# A helical minibinder for a ribonuclease P protein

The starting design is a 74-residue helical minibinder that lays its first two helices, and the loop between them, against the ribonuclease P protein component from Prevotellaceae. All structures and binding outcomes described here come from computation, not from measurement.

Target sequence: MPTVRPFKLSKWERICGRTLLEKLFTGGKSKSFSVFPLRVVYLLTDQPDGDLQHVVPVKMMVSVSKRHFKRAVKRNRVKRQVREAYRLNKEIVVSAMADSPNRQLLLGFIWMSDELHDSDTVTRSMQVLLKRIADKL

Starting binder sequence: QTPTEAMLMTTFDFIPTYPKLALNMFVDDLEEIKKENGFTPREKKILRKQLPEFKKYDPEIYKKALKEYKRYVQ

The two are predicted to dock like this:
């Protein structure tokens, strides 16, 4: 039997390229809130035209400012930690999108802290963020 | 630095590159702070210091940010 890998985070579930990033960040309709050490910016939008093979209900990205950590290795560790917390909990929002197949949820997670935090703390904050978003969908 | 001050700093980080996003985040910040406990003197000082940064990068967005500041911060 093949090994089961629940909660995969595919490349199609990540915001890649400028078009979606600009939609999330410059469209003027995004909303945000925070549960320390994370902030989320989110936008519920229409699915993009044309590429039906890569239609996913939710896409995400992670931002960690150089203001918090001078060294890229620390910033990348935090990004991996946040992506892992999302990967394990993404069904909260993916399931909430099941009734909206023509819509796509864009998520930008922003690190708020000048310090590292343990994975339990980041995961608890991620769960609260995702539950609050799901309630608004 | 408090969690509220950290939140405000994430908003201000976007002013140079994405002033429209920063405005949306700013309004959400003002709503959250007002809803919870209102504005502390230190938070008001931070807001007054940083609000002109909008003007440097987008004067029209600054006008909107100033309007929202006056609406929420008494």

The target offers a stretch of β-sheet flanked by loops and a helix. Binder residues Phe14, Tyr18 and Leu21 gather around the target's Phe25, while Pro3 and Ala6 rest against its Phe36. The target's Arg39 takes hydrogen bonds from Thr10, Thr11 and the backbones of Met7 and Met25, and forms a salt bridge with Asp29. Toward the edges, binder Asp13 pairs with target Arg67, and Asp28 with Ser32.

Each variant is made from, and compared with, the best design so far, called the template.

## Lys20→Glu and Asn24→Asp

Together, these helix 2 substitutions are expected to hurt. Both original side chains lie against the target's Gly28. Glu20 only grazes Thr26 and Gly27, and Asp24 keeps the hydrogen bond to the Gly28 backbone but loses the packing. Binder Tyr18 also leaves target Thr26. Acids may sit poorly beside this loop's backbone carbonyls, though the two effects cannot be separated.

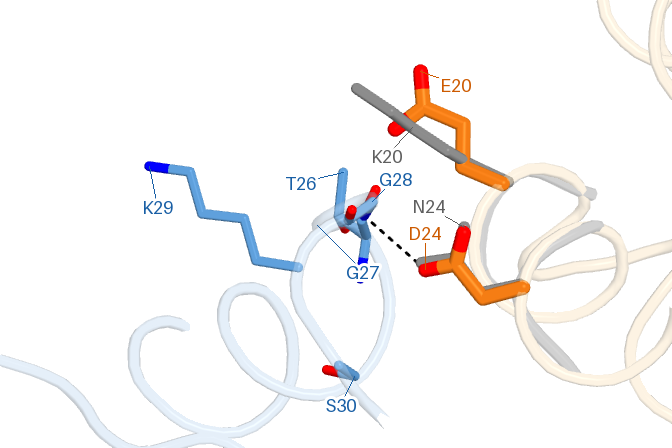
Lys20→Glu and Asn24→Asp near target residues Thr26 to Ser30, with old side chains gray, new ones orange and the target's residues blue. Here and below, any dashes link polar atoms that lie close in one sampled model; the text goes by what most predictions agree on, which may be fewer bonds.

## Asp13→Glu and Tyr18→Asp

This pair ranks far lower, and no reliable binding pose emerges. In the template, Asp13 in helix 1 forms a salt bridge with the target's Arg67, and Tyr18 in the loop covers its Phe25 and Thr26. Glutamate keeps the charge at a longer reach, whereas aspartate puts a charge where an aromatic ring was. The latter looks more disruptive, but either could contribute.

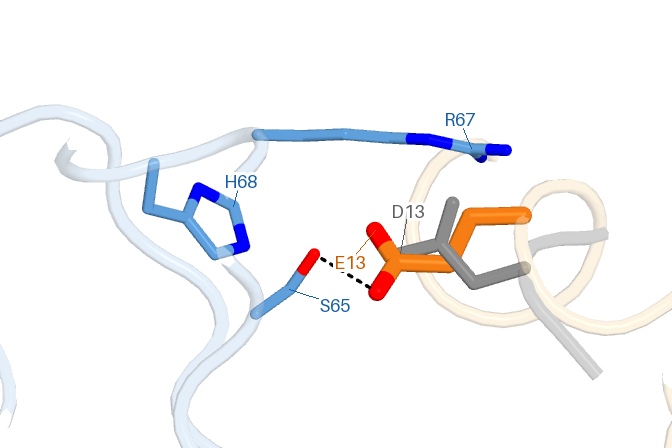
Asp13→Glu with the target's Ser65, Arg67 and His68.

## Met7→Phe

Phenylalanine at this helix 1 position is predicted to bind much more weakly. The ring finds the target's Ser34 and Met112, but the backbone hydrogen bond from position 7 to Arg39 goes. So do binder Thr10's bond to Arg39 and Ala6's contact with Met112, while Asn24 shifts toward target Ser30. The rigid ring probably nudges the helix out of place.

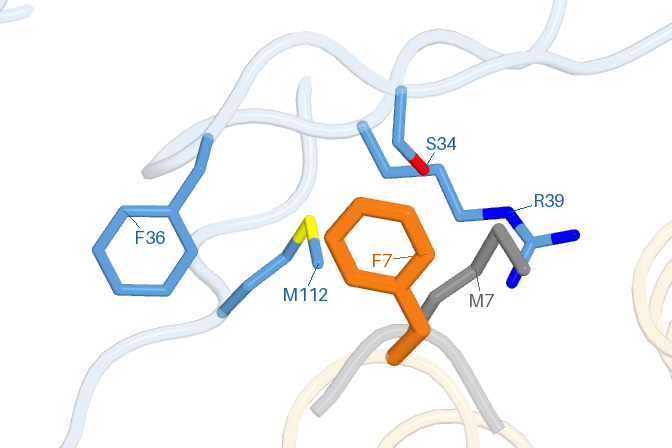
Met7→Phe among target residues Ser34, Phe36, Arg39 and Met112.

## Met25→Tyr

The predicted effect is strongly negative, leaving no convincing pose. Met25, in helix 2, lies across the target's Arg39 and Val41 and hydrogen-bonds to Arg39 through its backbone. A flexible methionine can follow that surface, and a broad tyrosine ring probably cannot.

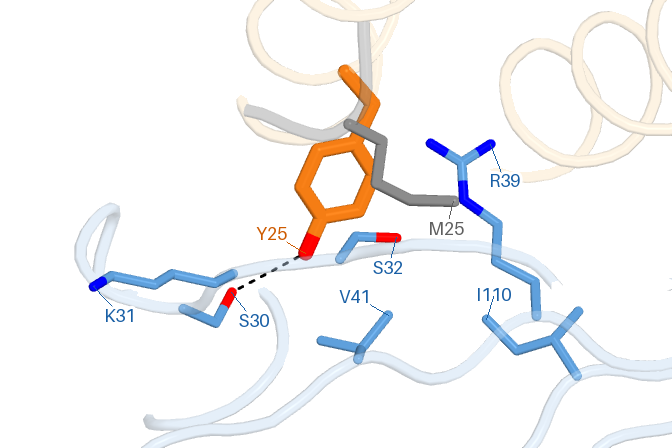
Met25→Tyr with target residues including Ser32, Arg39, Val41 and Ile110.

## Lys20→Leu and Gln50→Leu

This variant scores above the template and replaces it. Leu20 touches the target's Gly28 much as lysine does, and position 50, in helix 3, has no lasting target contact as either residue. Elsewhere, the backbone of binder Met9 gains a hydrogen bond to target Arg67, and Met25 loses Val41. These shifts do not reveal which substitution is responsible.

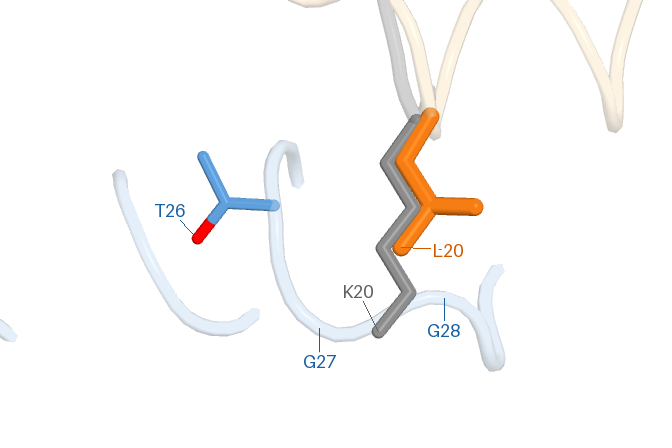
Lys20→Leu beside the target's Thr26, Gly27 and Gly28.

## Leu20→Phe

Enlarging the new leucine to phenylalanine ranks lower. The ring gives up the target's Gly28 and merely brushes Thr26. Binder Asp13 gains packing against target Arg67, but Met9 loses its backbone bond there. This glycine-rich loop seems to offer no pocket for an aromatic group.

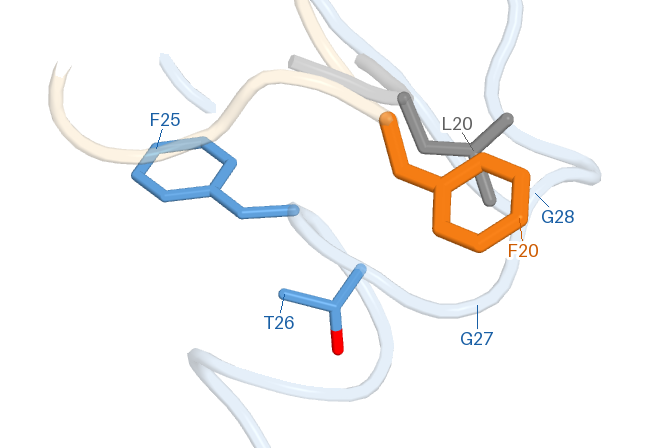
Leu20→Phe next to target residues Phe25 to Gly28.

## Asp29→Glu

Lengthening this helix 2 acid is expected to hurt badly, and the binder can no longer be placed with confidence. Asp29 makes the salt bridge to the target's Arg39. Since the charge is unchanged, geometry is the likely problem: one more methylene may carry the carboxylate past an arginine already held by other binder groups.

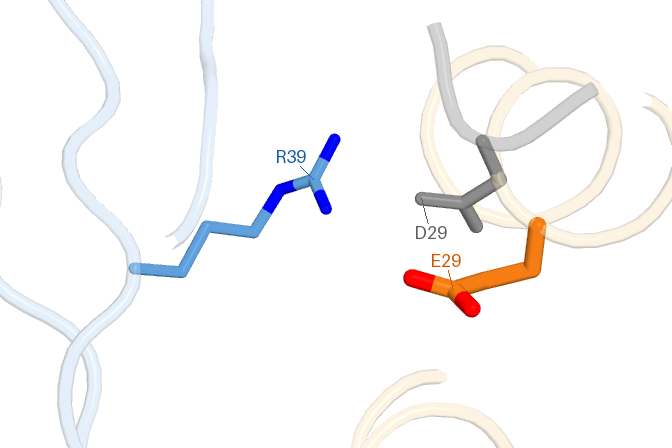
Asp29→Glu and the target's Arg39.

## Met25→Gly

Removing the side chain puts this variant far below the template. The backbone still bonds to the target's Arg39, but the packing against it is gone. Binder Thr10 also loses target Ile110, and Asp28 loses its hydrogen bonds to Ser32. Methionine appears to brace the surrounding interface, and glycine may loosen the helix too.

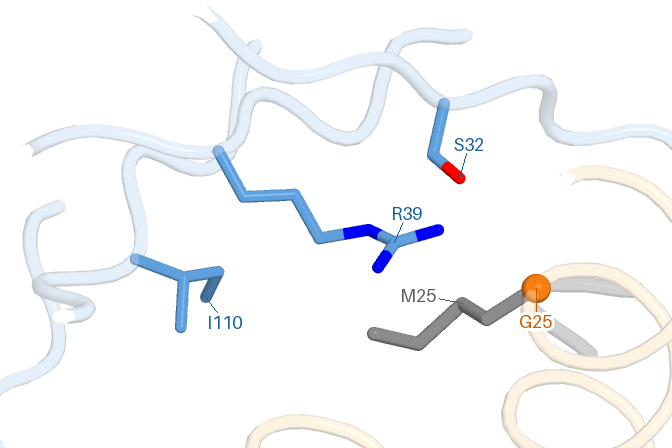
Met25→Gly with target residues Ser32, Arg39 and Ile110.

## Leu20→Lys

Restoring lysine is predicted to bind more tightly, and this variant becomes the template. Lys20 makes only glancing contact with the target's Thr26, in place of leucine's contact with Gly28, while binder Asn24 gains a hydrogen bond to target Ser30. A flexible, charged side chain may suit this exposed edge.

The design now differs from the start only by Gln50→Leu, so that substitution accounts for the gain so far. With no steady target contact, it may act by stabilizing the binder's fold.

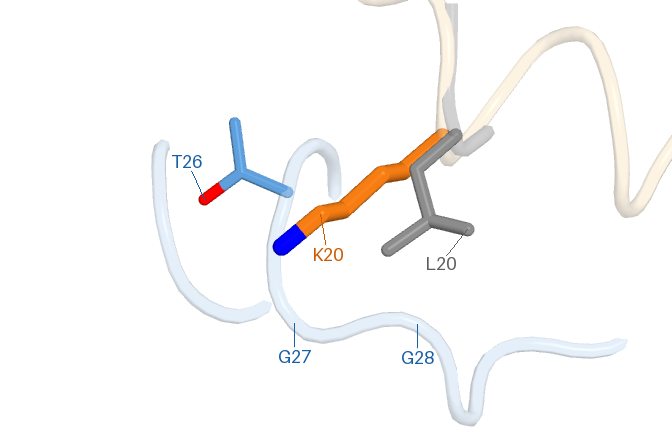
Leu20→Lys alongside the target's Thr26, Gly27 and Gly28.

## Thr11→Ile and Asn24→Pro

The pair has a large negative predicted effect. Position 11 in helix 1, by now only just reaching the target's Arg39, stays that way as isoleucine. Pro24 gives up asparagine's hydrogen bonds to Ser30 and the Gly28 backbone, and scarcely meets Ser30. Proline also tends to distort helices, making it the likelier cause, although it is not tested alone.

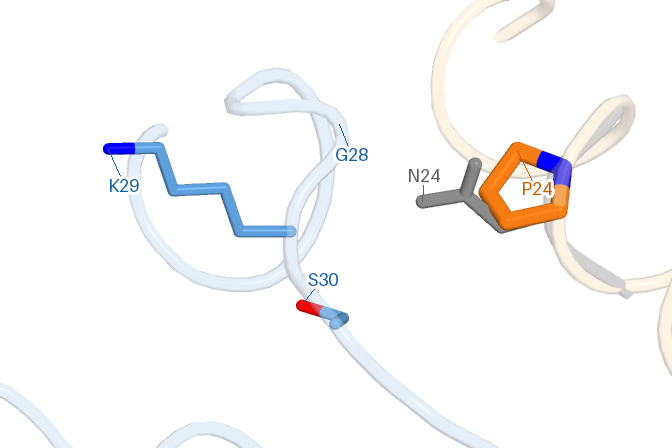
Asn24→Pro by the target's Gly28, Lys29 and Ser30.

## Met9→Lys and Thr10→Ser

With both helix 1 substitutions, the design ranks about level, and the template stays. Lys9 keeps the backbone bond to the target's Arg67, which needs no particular side chain. Ser10 keeps the hydrogen bond to Arg39 but loses threonine's packing with Ile110 and Met112. Binder Met7 replaces Ala6 against Met112, and Asn24 lets go of target Ser30. The hydroxyl may matter more than the methyl, unless the substitutions offset each other.

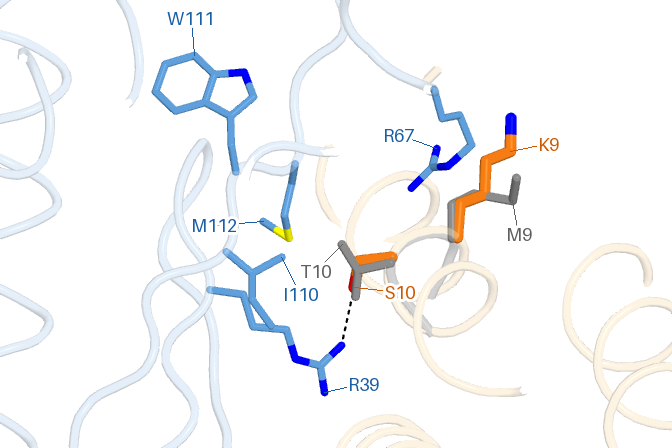
Met9→Lys and Thr10→Ser with target residues including Arg39, Arg67, Ile110 and Met112.

## Pro52→Glu

Glutamate here is expected to help, and it is carried into the template. Neither residue makes a consistent target contact, so the interface does not explain the gain. Replacing a proline in helix 3 could steady that helix, and added negative charge might suit this basic target.

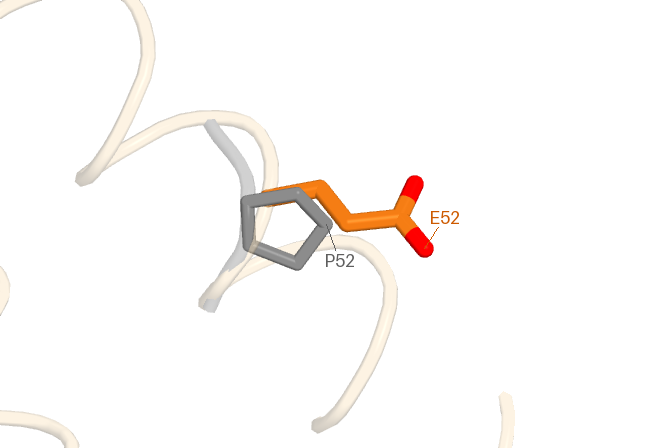
Pro52→Glu, with no target residue near enough to be drawn.

## Ala6→Leu and Glu32→Ile

These two hydrophobic substitutions rank below the template. In helix 1, Ala6 fits against both Phe36 and Met112 of the target, whereas Leu6 keeps only Phe36. In helix 2, Ile32 turns glutamate's faint contact with target Phe33 into real packing, and Asn24 regains packing with Gly28. The added contact does not pay off, and either substitution could be the cost.

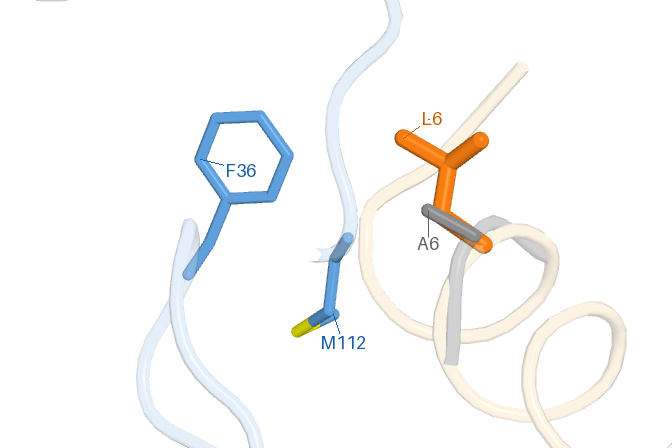
Ala6→Leu against the target's Phe36 and Met112.

## Thr10→Tyr

This variant is predicted to bind far more weakly and has no dependable pose. Thr10 hydrogen-bonds to the target's Arg39 while tucking against Ile110 and Met112. Tyrosine has a hydroxyl too, but at the end of a long ring. Given that serine is tolerated alongside Lys9, the site seems to need a small residue.

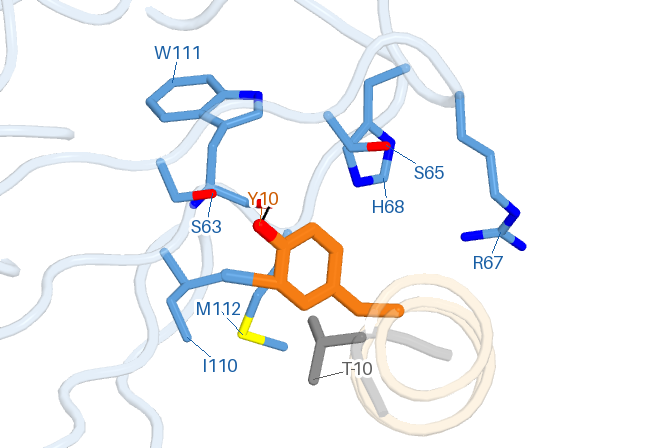
Thr10→Tyr among target residues including Arg67, Ile110, Trp111 and Met112.

## Met25→Lys

Lysine scores far below the template, with the pose left uncertain. It resembles methionine in length and flexibility, but would bring a positive charge to where Met25 lies against the target's Arg39. Repulsion and the cost of burying that charge are plausible causes.

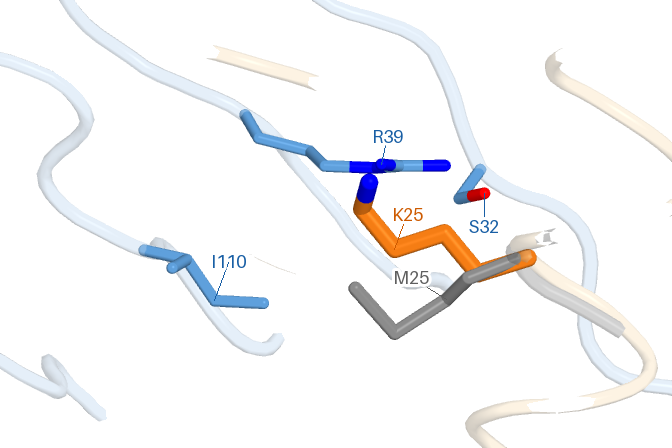
Met25→Lys, laid onto the earlier design's pose, with the target's Ser32, Arg39 and Ile110.

## Glu32→Phe

The predicted effect of phenylalanine is negative. Glu32 only skims the target's Phe33, and the new ring finds no steady partner at all. Binder Asn24 also loses its bond to target Ser30. Both variants that make position 32 hydrophobic rank lower, suggesting that this rim position prefers a polar or acidic residue.

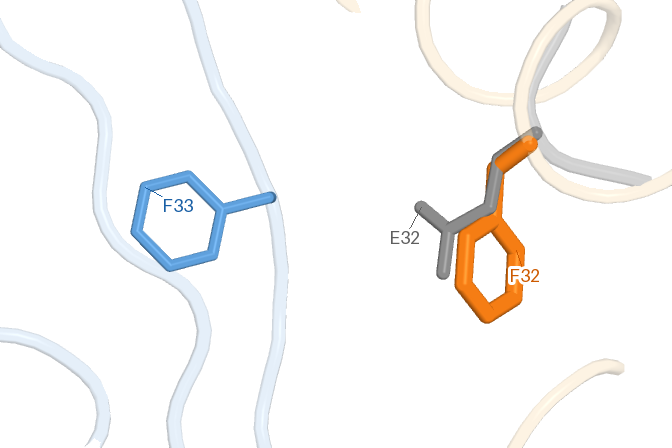
Glu32→Phe near the target's Phe33.

## Tyr18→Gly

Stripping the ring from this loop position is expected to hurt. Tyr18 covers the target's Phe25 and Thr26, while glycine hardly reaches Phe25. Its neighbours partly fill in: Lys20 meets Thr26, Leu21 makes a backbone-to-backbone hydrogen bond with Phe25, and Met25 regains Val41. These contacts apparently fall short of replacing the aromatic cover.

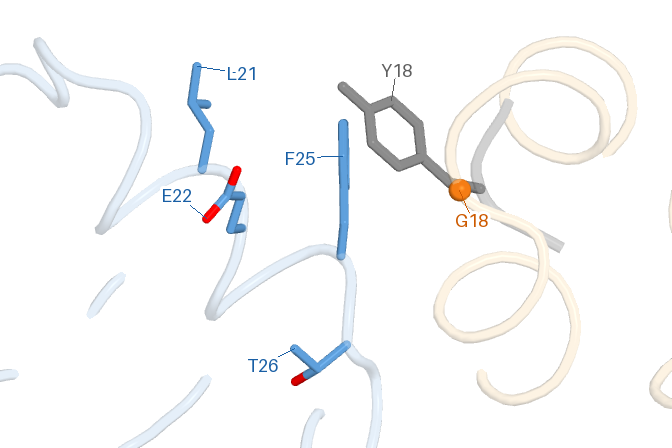
Tyr18→Gly with target residues Leu21, Glu22, Phe25 and Thr26.

## Met25→Gln

Glutamine ranks far lower than methionine. It still lies against the target's Arg39, but the backbone hydrogen bond to that residue is lost. Its size is similar and it carries no charge, so the result suggests that this site needs a nonpolar side chain as well as the right shape.

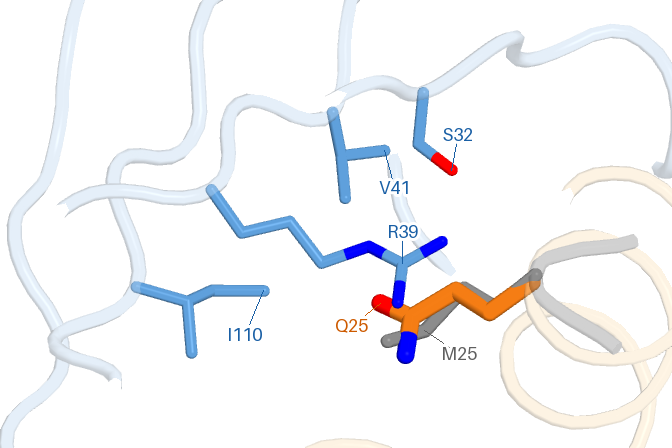
Met25→Gln with the target's Ser32, Arg39, Val41 and Ile110.

## The final design

The best design carries Gln50→Leu and Pro52→Glu. It ranks far above the start, and its interface is predicted with confidence.

Final binder sequence: QTPTEAMLMTTFDFIPTYPKLALNMFVDDLEEIKKENGFTPREKKILRKLLEEFKKYDPEIYKKALKEYKRYVQ

Both substitutions lie in helix 3, without steady target contact. The interface keeps its original side chains, with modest rearrangements: the Met9 backbone bonds to target Arg67, Asp13 adds a bond to Ser65, and Asn24 bonds to Ser30.

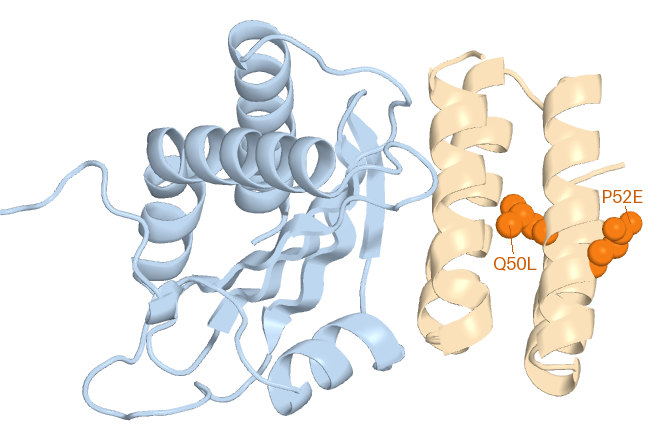
The final complex, with the target pale blue, the binder pale orange and side chains that differ from the start as orange spheres.

## What this target wants from a binder

The predictions favor a close fit around the target's Arg39. That means a short acid at binder position 29, a small hydroxyl-bearing residue at 10, and flexible methionines at 7 and 25, whose backbones bond to the arginine. Aromatic rings at 7, 10 or 25 are strongly disfavored, as are glutamate at 29 and glycine, lysine or glutamine at 25.

Around the target's Phe25, the modelled interface relies on nonpolar cover from Phe14, Leu21 and Tyr18, though only the tyrosine is tested. Asp13 and Asp28 supply polar links to target Arg67 and Ser32, and a small Ala6 fits between Phe36 and Met112.

At the rim, the predictions favor keeping Lys20, Asn24 and Glu32 polar, and avoiding extra hydrophobic bulk or a proline in helix 2. The predicted gains come from leucine at 50 and glutamate at 52, possibly through better support for a binding face that already fits.